The target is type III pantothenate kinase from Synechococcales, possibly a single domain of it.

Target sequence: MARLLLVGNSRWHWAEVAEGSWRSWHAPAPSPGAPPAWDQLRAWAAVGALPAGCNPPPERGLTLAQVPLRDLPPWLGIDRALVAWGAWRVERRAALVADAGTALSLTWVDGEGCFRGGRISAGAALQRRSLGEATALLPRHEGPFDQSVLDSAGGWPEDTDQALMQGCWRATAGAIALAWRELSHQDSDPQRRLWLTGGDGPALAPLLEADGIPLQLAPDLALQALAALPAVGLLS

Starting minibinder: LEPGAKVALVEAHYNPEYGFVFVRLFDEDGKLLLHKLVMEDDDDAWDEFLEEVEESELAVRVVREAREWVKER

The predicted pose of the binder on its target:
């Protein structure tokens, strides 16, 4: 069993790899002075700061310089570089990568493996929380997640919690769809692909597919890219 | 799951904030055979999924492990 860790700004993203199986989850950052066990950690990368006393083995750490894309700005978050490379390396085609979590991160990599920039906005849950903070008439807490509400045709509920869910999730899907359609006029690669990743990816995919947008759904693209880096060699 | 499909890899992605597991099954060539989103508390959906993949010992094992894994959370 080998473990992978991506330290995000909001969550720690974990994966465990064994013969014929991959499993992943995310969790809050550990409390300071309460590190997880590192004995099975094969590779890690960090975007955010590490809590005090929670220092993974530096010899297992990967940096932006080890991601084999061209034209990466030196300040780019390694998470954005990992998903872009993870997508591009599979088919060597231009890609738009939508990484949907706390933030929605859109990243364009062209067919030559060159980073071309991106967009960052609030993800669905953060949009929902911001509405609860900003207006007294909307609930501060959303009801339970309900995939069947998102999947309903039309998506025009009367219930306030369901309206917030439909609005925030569809706004997120809409930002992806708009970027994808704009890219059809900006990137000449006729084989270009949309990749959808991040913890919100599985919930967003049906909304995009219902709009006729073909996509590659890979919820763990950053961790899988980390595993596949030449310096790690855990995945091909 | 198509009859006779050979499952070589099972990926289970747990989202604890929304309480679902997203499972993807692949053949030896890396082709996606099946994917399923299962709410962690939906015992009927877990049972139906295990029936859907019953011909693959690997998929049954990984799906059962994922089901137990989320209960411990």

All structures and binding outcomes here are computed, not measured, and rest on assessments of predicted interfaces.

The first trial changes the binder's Phe20 to Trp. This second-strand residue rests against the target's Phe145 and Pro202. The variant's predicted engagement with the target intensifies, and it becomes the baseline. Trp20 keeps both partners and also reaches the target's Ala203, so the larger ring probably covers more of this nonpolar patch.

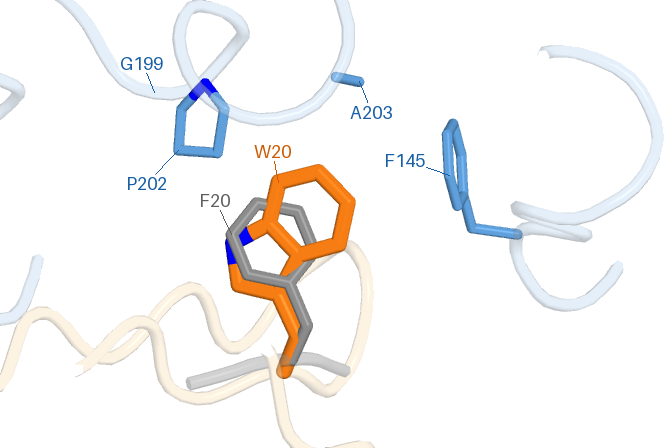
Phe20 to Trp beside the target's Phe145, Pro202 and Ala203, with the old side chain gray, the new one orange and target residues blue. Each close-up shows one of several predicted models, with close polar atoms joined by dashes; only those that persist from model to model count as bonds in the text.

Next, the binder's Pro16, in the loop after the first strand, changes to Ala. The proline lies against the target's His26. Relative to the baseline, the change seems to leave predicted complex formation unaffected, and Pro16 stays. Alanine only grazes His26, which suggests that neither close contact there nor proline's rigidity is essential.

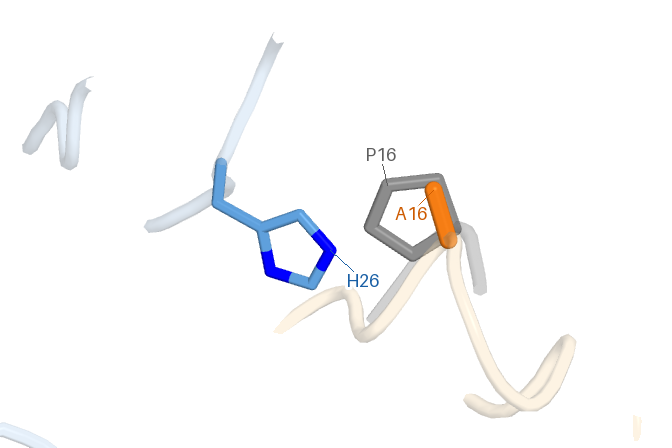
Pro16 to Ala, shown with the target's His26.

The binder's Arg24, on the second strand, then changes to Trp. The arginine hydrogen-bonds to the backbone of the target's Leu217 and touches Ala218. With this change, the binder is predicted to bind far worse, so it is dropped. Trp24 exchanges those contacts for the target's Pro219. The binder's His13 no longer rests against the target's Pro219 and Asp220, Trp20 leaves the target's Pro202, and the binder's Glu11 comes near the like-charged target Asp220. The bulky ring appears to unsettle its neighbors across the sheet.

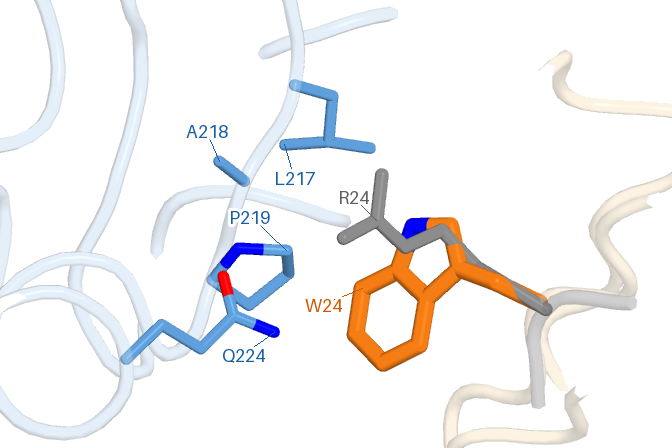
Arg24 to Trp near the target's Leu217, Ala218 and Pro219.

On the binder's third strand, Met39 changes to Gln. The methionine only brushes the target's Phe145 and Gln147. The variant is expected to associate about as readily as the baseline and is not kept. Gln39 makes no lasting contact with the target, and the binder's Tyr18 eases away from the target's Asp200. Position 39 is probably too peripheral to contribute much.

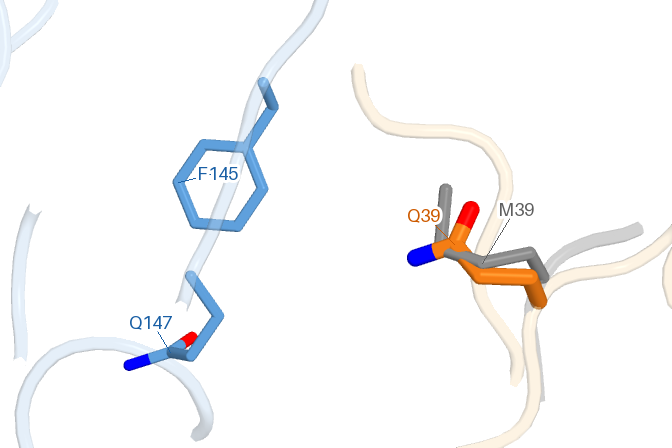
Met39 to Gln, with the target's Phe145 and Gln147.

In the binder's second helix, Leu58, which sits against the target's Gly20, changes to Trp. Predicted engagement remains steady, and the leucine stays. Trp58 meets the same glycine, while a salt bridge appears between the binder's Glu65 and the target's Arg23. The larger ring finds no new partner, which may be why its extra surface brings no benefit.

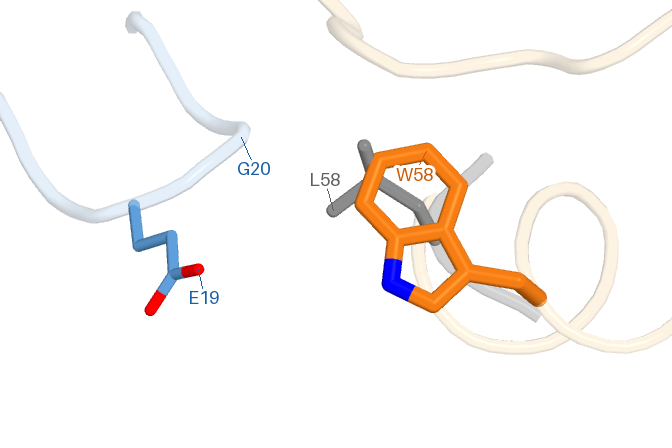
Leu58 to Trp beside the target's Glu19 and Gly20.

Another trial changes the binder's Arg24 to Val, replacing the side chain that bonds to the target's Leu217 backbone and touches Ala218. Modelled complex formation seems unaffected, and the baseline stands. Valine has no persistent target contact, so the arginine's hydrogen bond looks dispensable. This points to bulk, more than the missing bond, as the trouble with tryptophan.

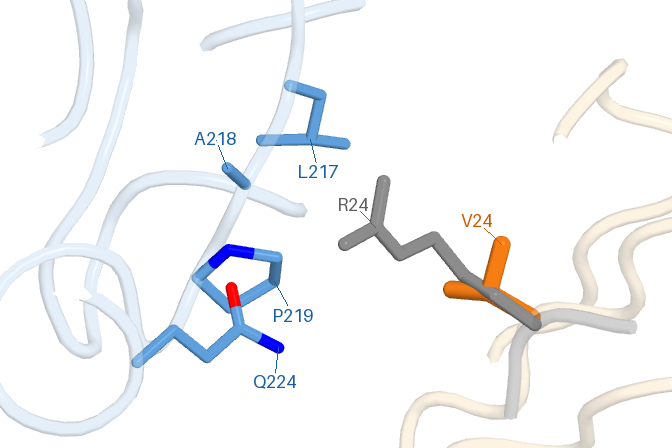
Arg24 to Val, shown with the target's Leu217, Ala218 and Pro219.

The binder's Phe22 changes to Gln. From the second strand, its ring lies across the target's Pro202, Leu217 and Pro219. The binder is expected to bind worse with this change, which is rejected. Gln22 keeps the prolines but loses Leu217. The binder's Trp20 also loses the target's Ala203, and Arg24 loses its hydrogen bond, although the binder's His35 now reaches Leu217. A flexible polar amide is probably a poor substitute for a flat ring on this hydrophobic surface.

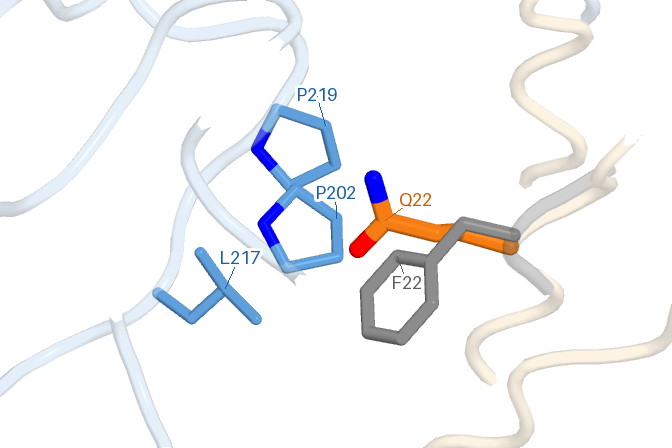
Phe22 to Gln among the target's Pro202, Leu217 and Pro219.

On the binder's first strand, Tyr14 changes to His. The tyrosine pairs backbone to backbone with the target's Ser24 and leans on Trp25. The variant is predicted to associate as readily as the baseline, and Tyr14 is retained. Histidine preserves both interactions. Strand pairing uses main-chain atoms, and a smaller ring apparently suffices against Trp25.

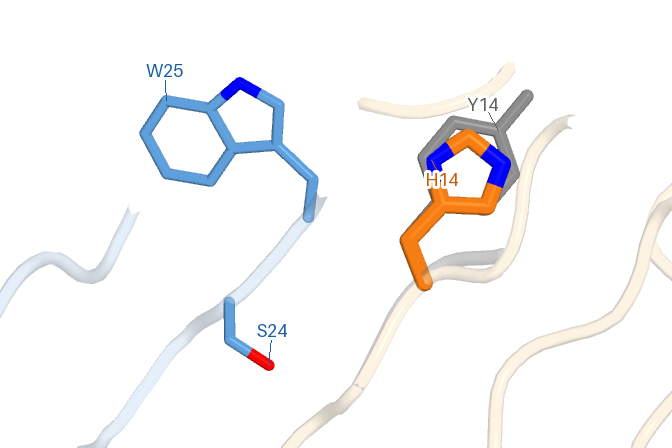
Tyr14 to His alongside the target's Ser24 and Trp25.

The binder's Pro16, the loop residue against the target's His26, now changes to Tyr. The variant's computed engagement holds steady, so the baseline is unchanged. Tyr16 touches the target's His26 and Pro28 and hydrogen-bonds to Arg11, and the binder's Glu17 gains a hydrogen bond to His26. However, the binder's Tyr14 loses the target's Trp25, so the gains and the loss may cancel.

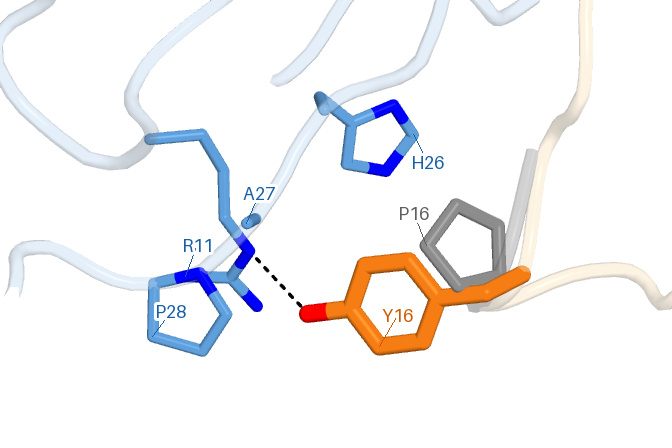
Pro16 to Tyr near the target's Arg11, His26 and Pro28.

The binder's Pro16 next changes to Asp, putting a negative charge where the proline meets the target's His26. Predicted complex formation again seems unaffected, and the change is set aside. Asp16 forms a salt bridge with the target's Arg11, but both it and the binder's Asn15 lose contact with His26. The ion pair may only just repay that loss and the cost of shedding water.

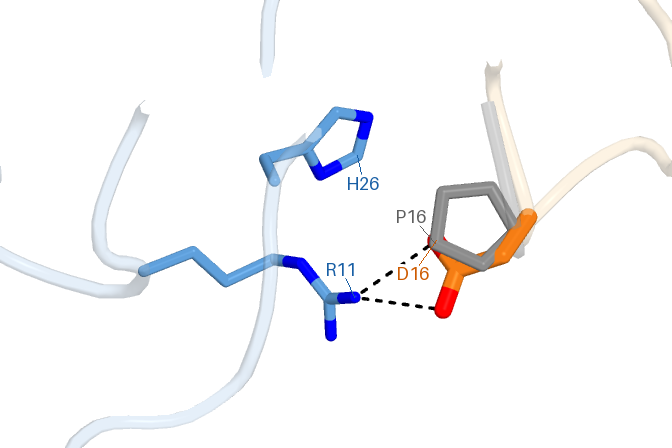
Pro16 to Asp, with the target's Arg11 and His26.

The binder's Leu9, a first-strand residue resting on the target's Gly20 and Ser21, changes to Phe. The binder should bind equally well in the model, and Leu9 remains. The ring keeps those contacts and extends to the target's Trp22. This end of the strand seems to have room for a larger hydrophobic group without needing one.

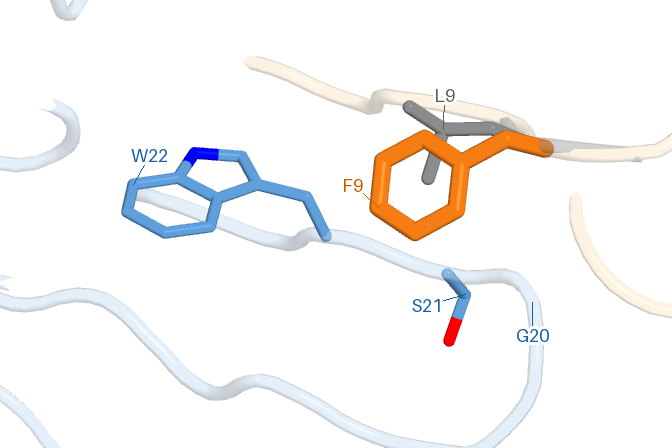
Leu9 to Phe beside the target's Gly20, Ser21 and Trp22.

The binder's Met39, in light contact with the target's Phe145 and Gln147, changes to Val. This variant is expected to associate as readily as the baseline and is not carried forward. Valine only skims Gln147. As with glutamine, the result suggests that this position sits at the fringe of the interface.

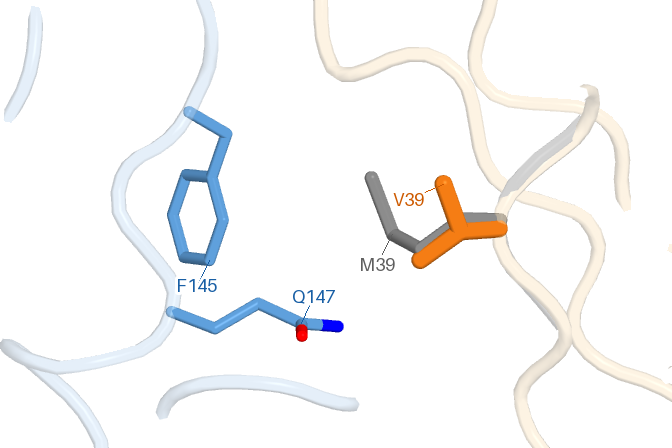
Met39 to Val near the target's Phe145 and Gln147.

The binder's Phe22 changes to Tyr, adding a hydroxyl to the ring that covers the target's Pro202, Leu217 and Pro219. Predicted engagement stays level, and phenylalanine is kept. Tyr22 holds the same partners, though the binder's Tyr18 no longer rests against the target's Asp200. Together with the glutamine result, this suggests that the aromatic ring is what counts here.

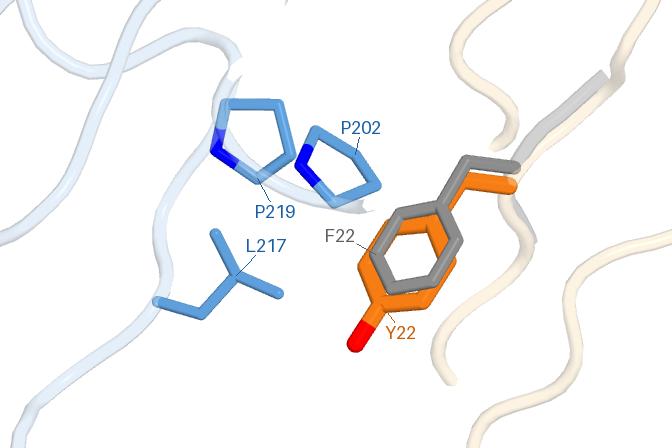
Phe22 to Tyr against the target's Pro202, Leu217 and Pro219.

The binder's His13, on the first strand, changes to Gly. The histidine hydrogen-bonds to the target's Ser24 and Asp220 and nestles against Pro219 and Asp220. Relative to the baseline, the change is predicted to disfavor complex formation, and it is discarded. Glycine retains only a faint contact with Ser24. The binder's Phe22 slips off the target's Pro202 and Leu217, and Tyr14 leaves the target's Trp25, despite new contacts nearby. His13 probably anchors this region, and glycine's flexibility may also loosen the strand.

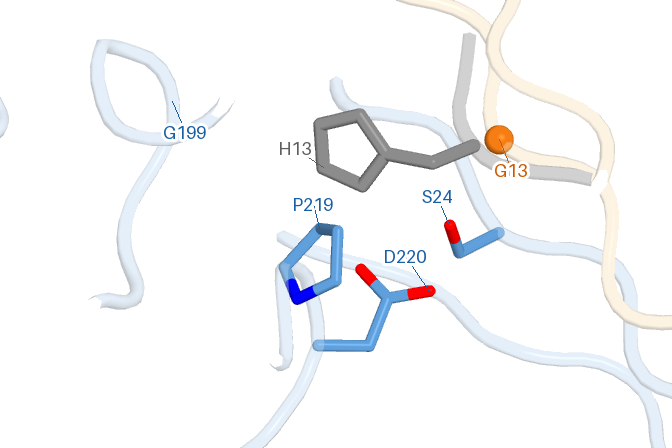
His13 to Gly, shown with the target's Ser24, Pro219 and Asp220.

The binder's Arg24, which reaches the target's Leu217 backbone and Ala218, changes to Phe. With this change, predicted binding is worse, so Arg24 stays. The ring settles against the target's Leu217 and Pro219 without the hydrogen bond. Since valine also lacks that bond and is tolerated, the likelier cause is a poor fit for rigid, bulky rings, with the larger tryptophan costing more.

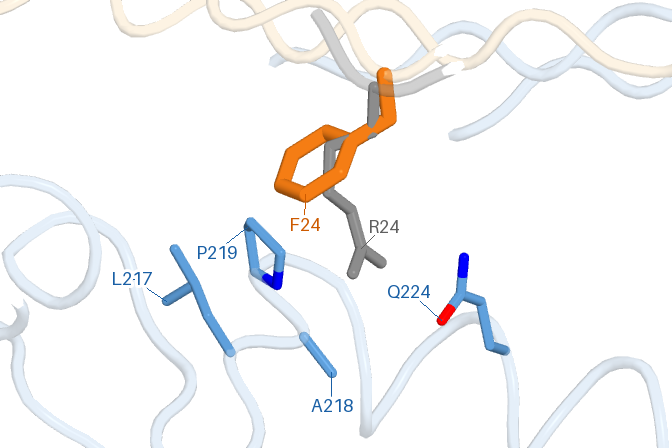
Arg24 to Phe beside the target's Leu217, Ala218 and Pro219.

At the end of the binder's first strand, Asn15 changes to Leu. The asparagine touches the target's His26 and hydrogen-bonds to the backbone of Gly199. The variant is predicted to associate less readily than the baseline and is dropped. Leu15 lies against the target's Gly199 and Pro202, but its side chain cannot hydrogen-bond. The binder's Glu17 and Tyr18 gain contacts, while Tyr14 loses the target's Trp25. The exposed backbone at Gly199 probably favors a polar partner over a hydrocarbon of similar size.

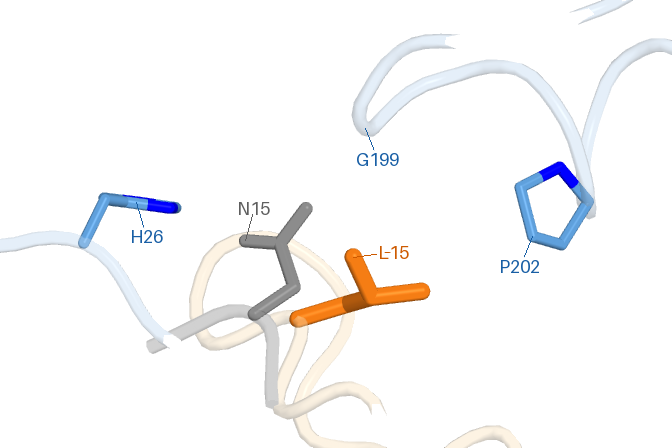
Asn15 to Leu among the target's His26, Gly199 and Pro202.

In the binder's second helix, Trp69, which lies against the target's Arg23 and Trp25, changes to Phe. The variant's predicted engagement intensifies, and it becomes the baseline, carrying Trp20 with it. Phe69 keeps the same partners, and the binder's Glu17 gains contact with the target's His26. The smaller ring may let the helix settle more comfortably, but the contacts do not clearly explain the gain.

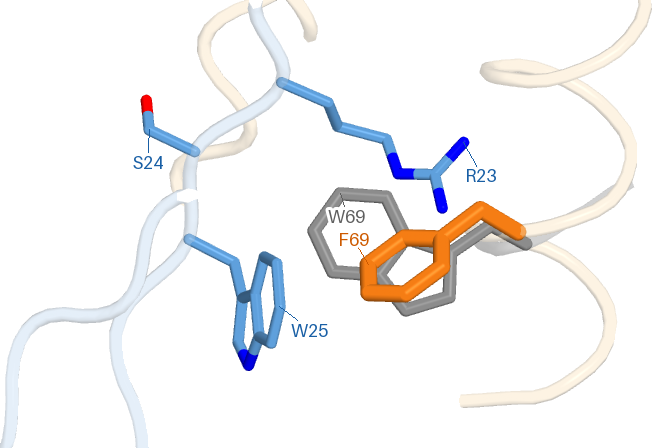
Trp69 to Phe, with the target's Arg23, Ser24 and Trp25.

On this baseline, the binder's Pro16, still against the target's His26, changes to His. The change seems to disfavor modelled complex formation and is rejected. His16 only grazes the target's Trp25 and His26. The binder's Glu17 loses the target's His26 and Val62 loses the target's Ser21, while Tyr14 gains the target's Arg23. Size alone is an unlikely cause, since tyrosine is tolerated on the earlier baseline. The binder may shift slightly, but the reason is unclear.

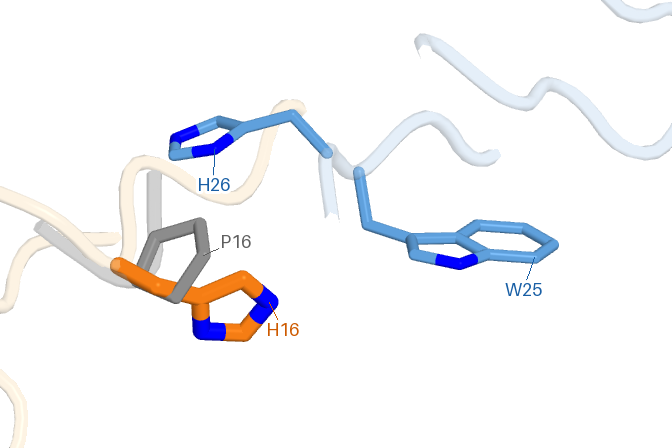
Pro16 to His near the target's Trp25 and His26.

The best design overall combines Phe20 to Trp with Trp69 to Phe. It is predicted to bind far better than the starting design, with a confidently modelled interface.

Final sequence: LEPGAKVALVEAHYNPEYGWVFVRLFDEDGKLLLHKLVMEDDDDAWDEFLEEVEESELAVRVVREAREFVKER

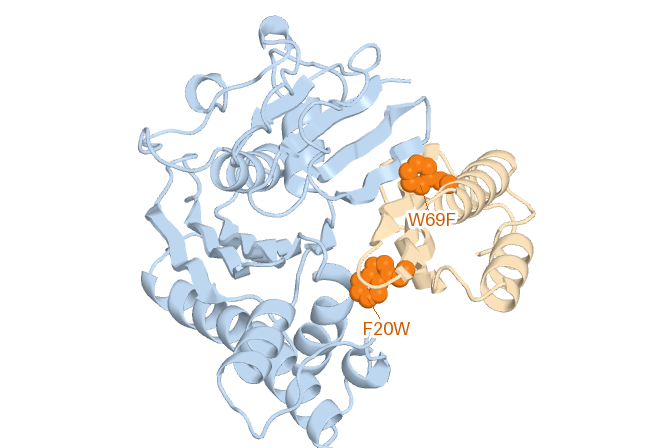
The whole final complex, with the target pale blue, the binder pale orange and the side chains that differ from the start as orange spheres.

For this target, the predictions favor a binder that extends its sheet, with the backbone of binder residues 10, 12 and 14 pairing along the target's Gly20, Trp22 and Ser24. On that strand they favor keeping His13, which bonds to the target's Ser24 and Asp220, and Asn15, which bonds to the target's Gly199 backbone.

The nonpolar surface around the target's Pro202 suits aromatic side chains: Trp at binder position 20, and Phe or Tyr at 22. Against the target's Arg23 and Trp25, Phe is preferred to Trp at binder position 69. The binder's Glu11, Glu17 and Tyr18 make polar contacts with the target's Gln224, Arg11 and Asp200, respectively, but their importance is untested.

Binder positions 9, 14, 39 and 58 accept the changes tried without gain, and position 16 accepts Ala, Tyr or Asp. The predictions argue against aromatic bulk at 24, where Arg or Val serves, and against Gly at 13, Leu at 15, His at 16 and Gln at 22. Added contacts alone are a poor guide to predicted binding, especially when they displace those a neighbor already makes.